The target, a DNA-directed RNA polymerase sigma-70 factor from Micromonosporaceae: MPDQTFDEFVHAALPALSRYAYALTGERAAADDLIQDTLVKVAGAWRRVHRDGSPLAYARTTMLNTYLSAWRIRRRRPVSVPMEVDWPSPDAYGPVDVRDQLRRALDALPRAQRAVLVLGFLDDLSDEEIAAMLDRRPATVRSLRHRGLAALRRQLDSDQVEGGPYARR

The starting design, a 79-residue minibinder: SLFERLVELMRQGRPEAAERLIREHIHDSAEAYIYMGRALFAFEDAERAGDPEIARAADQLLQMLRRIYEEYREEEARQ

Computed backbone of the complex, before any changes:
Amino acid sequence: MPDQTFDEFVHAALPALSRYAYALTGERAAADDLIQDTLVKVAGAWRRVHRDGSPLAYARTTMLNTYLSAWRIRRRRPVSVPMEVDWPSPDAYGPVDVRDQLRRALDALPRAQRAVLVLGFLDDLSDEEIAAMLDRRPATVRSLRHRGLAALRRQLDSDQVEGGPYARR
Amino acid sequence: SLFERLVELMRQGRPEAAERLIREHIHDSAEAYIYMGRALFAFEDAERAGDPEIARAADQLLQMLRRIYEEYREEEARQ
Repeated sequence: MPDQTFDEFVHAALPALSRYAYALTGERAAADDLIQDTLVKVAGAWRRVHRDGSPLAYARTTMLNTYLSAWRIRRRRPVSVPMEVDWPSPDAYGPVDVRDQLRRALDALPRAQRAVLVLGFLDDLSDEEIAAMLDRRPATVRSLRHRGLAALRRQLDSDQVEGGPYARR
Repeated sequence: SLFERLVELMRQGRPEAAERLIREHIHDSAEAYIYMGRALFAFEDAERAGDPEIARAADQLLQMLRRIYEEYREEEARQ
């Protein structure tokens, strides 16, 4: 519609796009880069996309395809946080551990598996909707979700057990 | 949605009601794990939005779901 400018669209859409970008990338700098790359592409297509009536859906799909098409997140985290060389206590309660474990497990997934899980976790899309968005068959999306969940469960179960083959009984 | 109800129950300080609702609708470790992922993202979103009450509720829900997940995993491993 001629009433909405690109700048007005960005203001309205940024909260939703930020949720997806952060869920996919796991860190602020990489999420900001993904958002910027996405918005550049939406800006370049703005007249067509606005006229066709679905700019947020286009932006979301563009973000996911940008993420999947060999987006290289500068993932090389500093080897550690130098000022806090403090490990969690072996007796530590679980809240911080669980969040860190889940985030690490998501960050370890292949990008396609992570994207399918993130879209499903955000409760926005069915497997068929995800399949249409990514131009893949629903069976492929179900397989990606199944493998992604299995990998996450394996990682979480491994982190629960401190060292030793005895935990694998 | 069920997830939004769970977060609101936790925000209201009604964890027993939230746990009852979880056990009525979530019956295996795979499904519990999906809800753990939702709770993680709700926490992250609430922190970015500067909403500490929702962030705390989502984190508490995550802890509850983690415990239930492990309970279901143990039951499944015995079978």

The site was mostly helical. The target offered a hydrophobic surface of L102, L106, V118, F121, L149, L152 and L156, bordered by charged residues including R19, R99, R103, D124, R153 and D157. The binder met it with its third and fourth helices. All structures and binding effects here were predicted rather than measured, and may be mistaken. Each variant was built on, and compared with, the best design so far, called the incumbent.

R38->Y, in the binder's third helix, ranked far worse than the starting design. The arginine had rested against target F121. An aromatic ring might seem a natural partner for phenylalanine, but the variant could not be placed reliably on the target, leaving no contacts to explain the result.

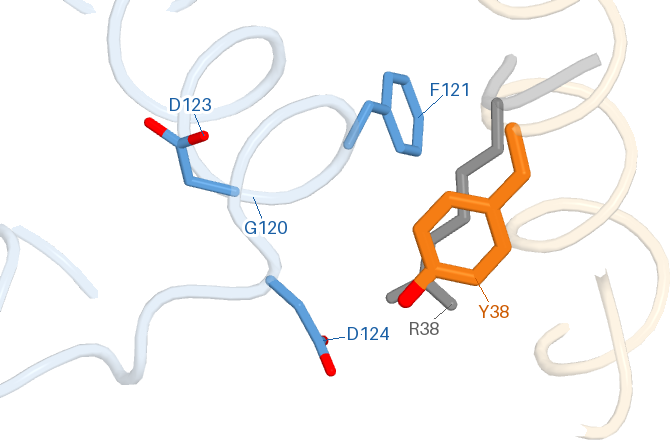
R38->Y near target F121, D123 and D124, with the old side chain gray, the new one orange and target residues blue. Dashes in these pictures mark polar contacts in a single prediction; some don't hold up in repeat predictions, and the text doesn't count them.

A30->E with G37->I, in the same helix, was predicted to improve binding and became the incumbent. Position 30 only grazed target R153 before and after. Glycine 37 had hardly reached target F121, whereas isoleucine settled against both F121 and L152. Filling hydrophobic space was the likelier source of the gain, although neither mutation was tested alone.

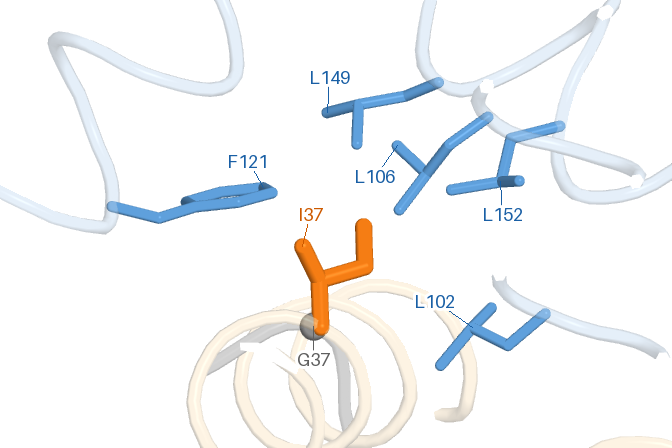
G37->I among target L102, L106, F121, L149 and L152.

With I34->K and M36->R, the modelled interface deteriorated sharply. Lysine kept the isoleucine's contacts with target F121 and L149. Methionine had lain against target L156, but arginine only skimmed V98, L102 and L156, and binder S29 lost its hydrogen bond to target R153. Placing positive charges beside hydrophobic side chains was probably costly, though either mutation could have been responsible.

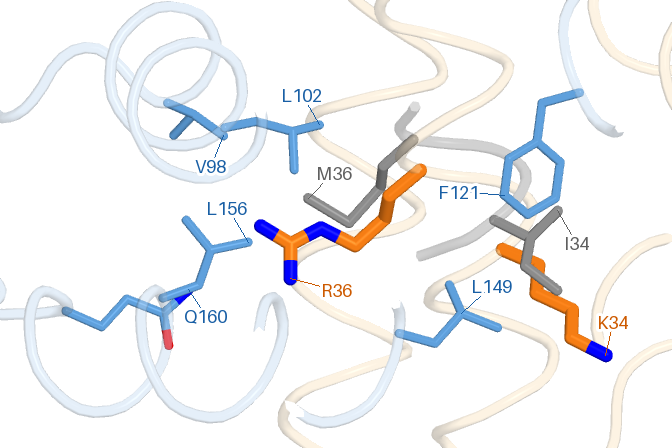
I34->K and M36->R with target V98, L102, F121, L149 and L156.

I34->E with R38->K outperformed the incumbent in silico, and both mutations were carried forward. Both new side chains still touched target F121. Position 34 gave up target L149, while K38 formed a salt bridge with D124, in a target loop. That new charge pair plausibly outweighed the lost packing.

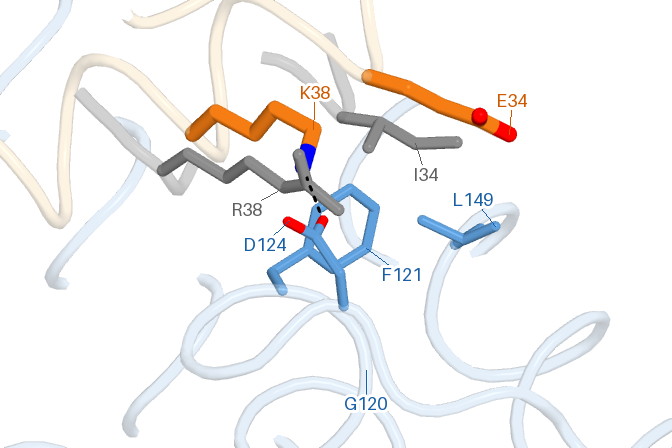
R38->K and I34->E beside target F121, D124 and L149.

The variant carrying M36->K and K38->F was far less likely to bind, by the model. It had no dependable position on the target. The mutations removed a methionine that touched target L102 and L156, along with the lysine paired with target D124. Both variants with an aromatic residue at 38 had now behaved this way, suggesting a poor fit there, though the charge at 36 may also have contributed.

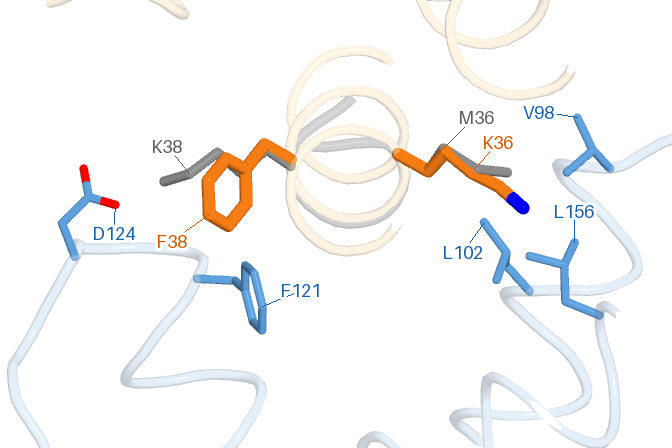
K38->F and M36->K laid onto the earlier design's pose, near target L102, F121, D124 and L156.

E34->D, combined with D59->S in the fourth helix, also ranked far worse. The shorter aspartate scarcely reached target F121, and serine lost the salt bridge to target R99. The bridge from binder K38 to target D124 disappeared too, as did some packing by binder M36 and I37. Two modest shortenings seemed to have loosened several parts of the interface at once.

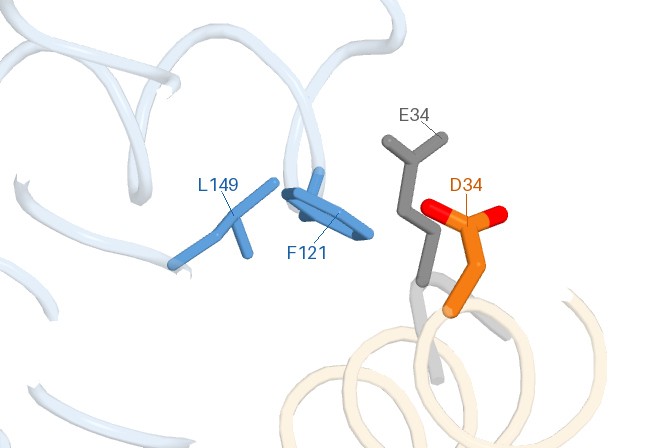
E34->D beside target F121 and L149.

L40->V with R48->T left the ranking about the same, so the incumbent stayed. Valine retained target L102 but no longer reached R99. Threonine gave up the arginine's contacts with target R19 and Y22, while also removing a positive charge from beside R19. Reduced repulsion may have offset the lost packing.

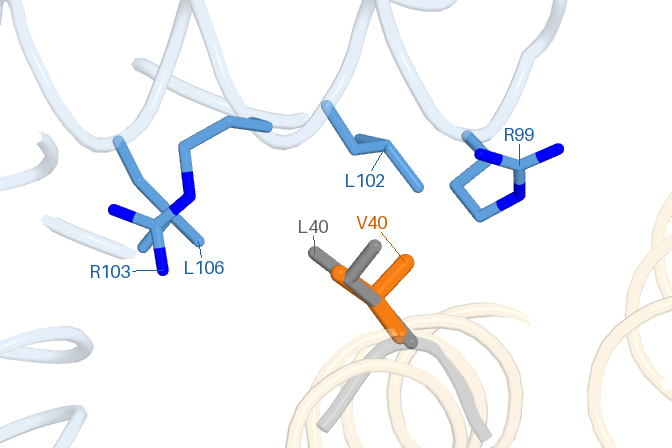
L40->V with target R99, L102, R103 and L106.

L40->Y alone improved the modelled interface and became the incumbent. Leucine had touched target R99 and L102, and tyrosine extended that reach to R103 and L106. A broad ring with a polar tip can suit a patch that mixes leucines and arginines. The added coverage apparently outweighed losses elsewhere, including the salt bridge from binder E44 to target R103.

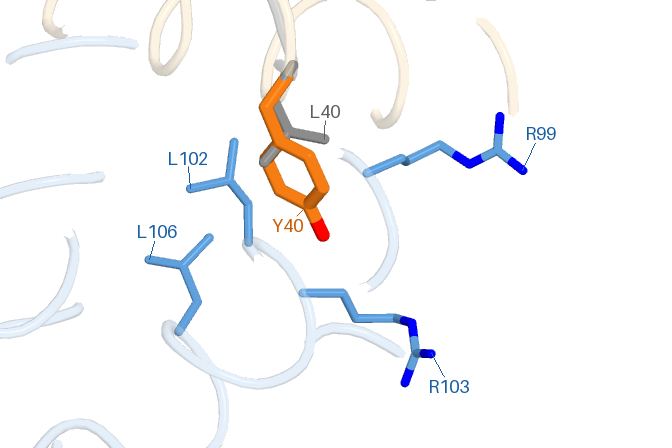
L40->Y with target R99, L102, R103 and L106.

Y33->A with F43->L performed about as well as the incumbent in silico and was not kept. Tyrosine had spanned target L149, L152, R153 and L156 and hydrogen-bonded to the target backbone, whereas alanine touched only R153. Leucine 43 preserved contact with target R99, whose salt bridge passed from binder D59 to E44. New contacts from binder E30 and E34 to target L149 may have compensated for the missing ring. An extensively engaged residue is not necessarily indispensable.

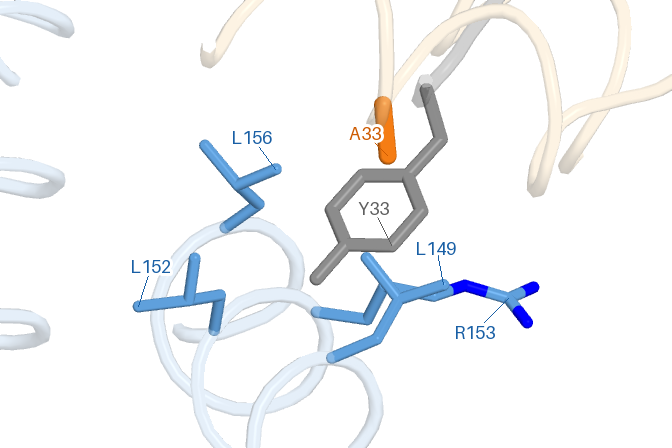
Y33->A facing target L149, L152, R153 and L156.

Y33->M with Q63->A made little difference to predicted binding, and the incumbent remained. Methionine covered the same target residues as tyrosine without the backbone hydrogen bonds, and alanine dropped a hydrogen bond to target D97. These bonds appeared dispensable, or were balanced by gains such as binder L62 reaching target L102.

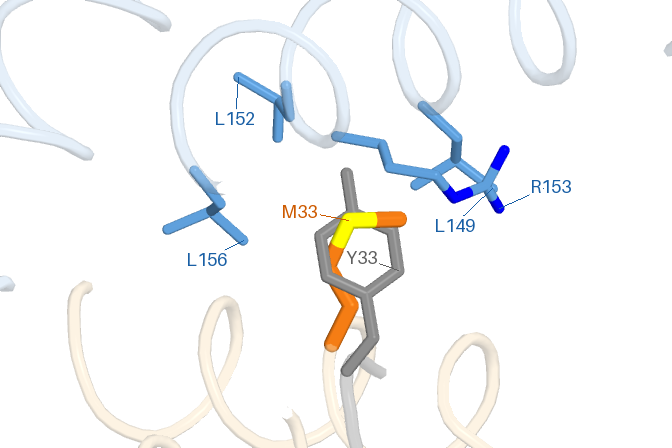
Y33->M facing target L149, L152, R153 and L156.

M36->R on its own was predicted to impair binding severely. Methionine's contact with target L156 vanished, and arginine found no lasting partner. In the fourth helix, binder Q63 and R66 lost their hydrogen bonds to target D97 and Q101. This isolated a mutation previously seen in a pair, and supported the inference that a positive charge was unwelcome at this hydrophobic spot.

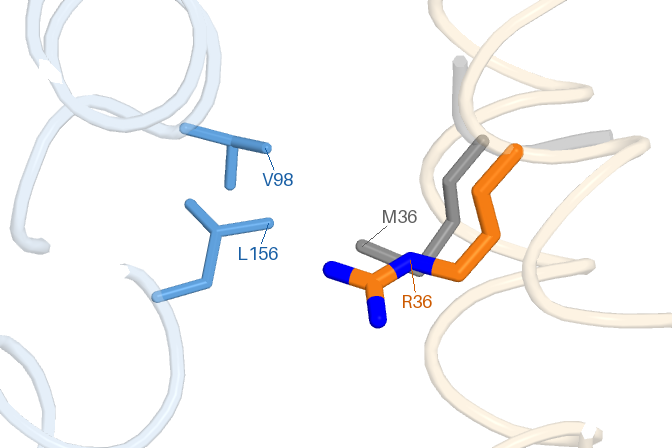
M36->R near target V98 and L156.

I37->V ranked about level with the incumbent and was not adopted. Valine kept target F121 and also touched L152, which isoleucine no longer did in this incumbent. Either branched hydrophobic side chain seemed sufficient.

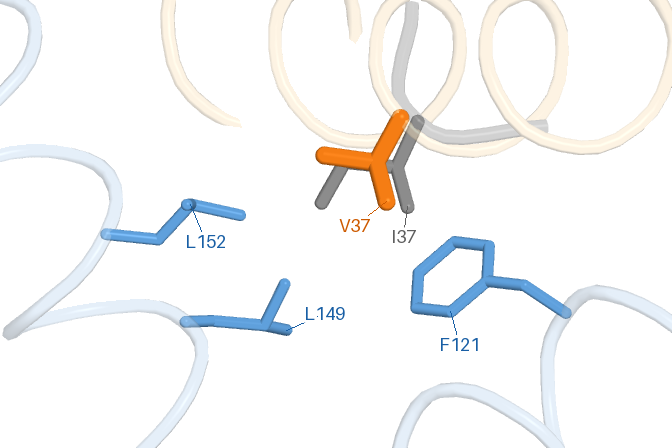
I37->V among target F121, L149 and L152.

After F41->M, predicted binding was essentially unchanged, and phenylalanine was retained. Methionine held on to target V118 and F121 but lost A23 and L106, while binder E44 gained a hydrogen bond to target Y22. A flexible nonpolar chain could apparently stand in for the ring.

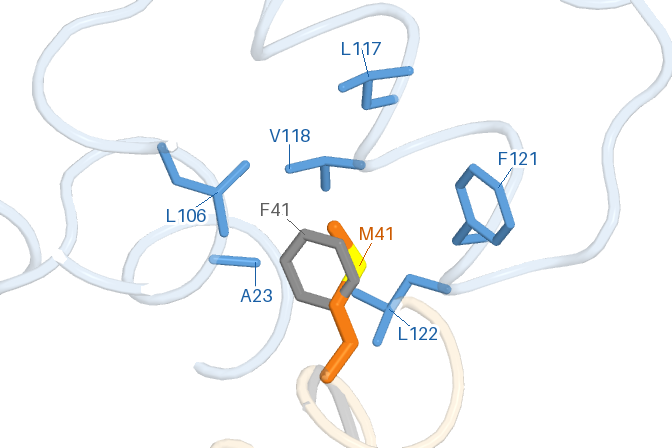
F41->M with target A23, L106, V118 and F121.

F41->E with F43->E underperformed in silico by a wide margin, and no convincing complex emerged. Binder F41 had nestled among target A23, L106, V118 and F121, while F43 had leaned on target R99. Burying a carboxylate among nonpolar groups is expensive, which made position 41 the stronger suspect, although the pair did not separate the two effects.

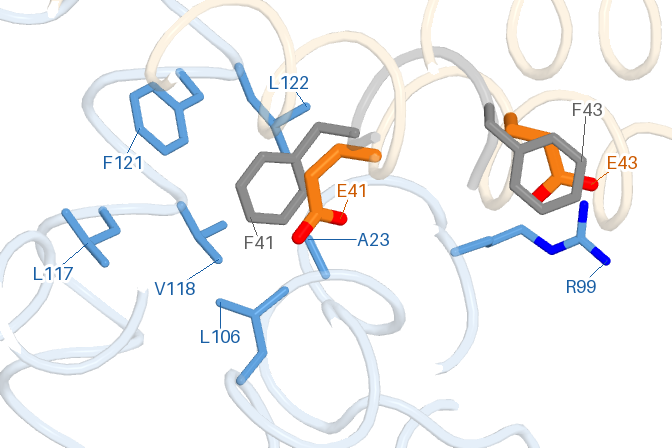
F41->E and F43->E with target A23, R99, L106, V118 and F121.

E30->L with D45->N ranked worse. In the incumbent, E30 formed a salt bridge with target R153, and D45 formed another with target R19. Leucine only brushed R153, and asparagine stayed against R19 without pairing charges. Losing the acidic partners of these arginines probably explained the decline.

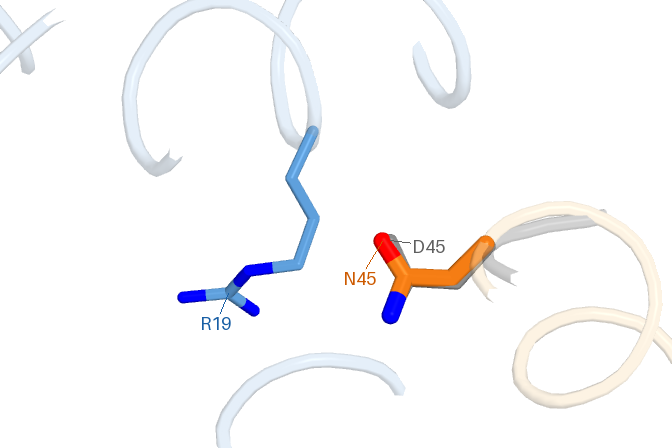
D45->N beside target R19.

Y33->W with R66->E was about as likely to bind as the incumbent, by the model, and did not replace it. Tryptophan added target L102 to the tyrosine's contacts and kept the backbone hydrogen bond to L149, but not that to R153. Glutamate 66 stayed on target V98, left L156, and hydrogen-bonded to Q160 instead of Q101. The gains and losses seemed to cancel.

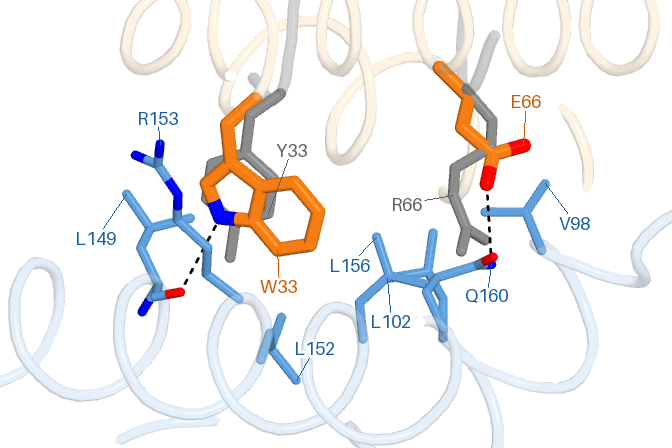
Y33->W and R66->E with target V98, L102, L149, R153, L156 and Q160.

The best design overall carried A30->E, I34->E, G37->I, R38->K and L40->Y. It ranked far better than the start, and its interface was predicted with confidence.

Its sequence: SLFERLVELMRQGRPEAAERLIREHIHDSEEAYEYMIKAYFAFEDAERAGDPEIARAADQLLQMLRRIYEEYREEEARQ

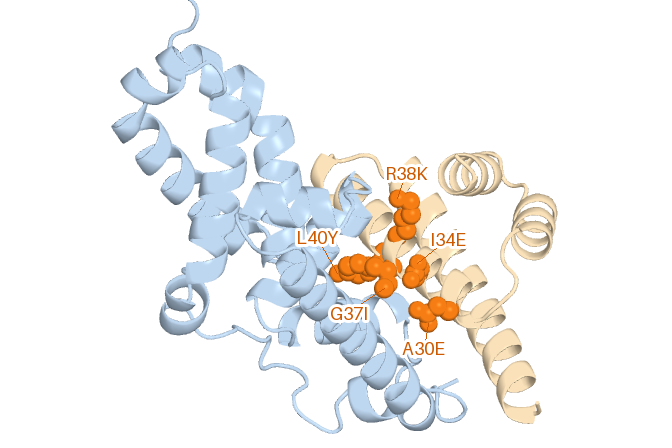
The final complex, with the target pale blue, the binder pale orange and the side chains that differ from the start as orange spheres.

The predictions favored a binder whose third helix covered the target's hydrophobic surface. That meant methionine at 36 against target L156, isoleucine or valine at 37 against F121, tyrosine at 40 across R99, L102, R103 and L106, and phenylalanine or methionine at 41 against V118 and F121. Binder position 33 was permissive, accepting alanine, methionine or tryptophan in paired mutations.

Around that core, the favored designs matched the target's charges, with binder K38 facing target D124, and binder E30, D45 and D59 facing target R153, R19 and R99, respectively. They also had glutamate at 34, long enough to reach target F121. The evidence for these preferences came mostly from paired mutations. The clearest things to avoid, by the model, were arginine at 36 and tyrosine at 38. Paired changes also argued against lysine at 36, phenylalanine at 38, glutamates at 41 and 43 together, shortening both 34 and 59, and neutralizing both 30 and 45.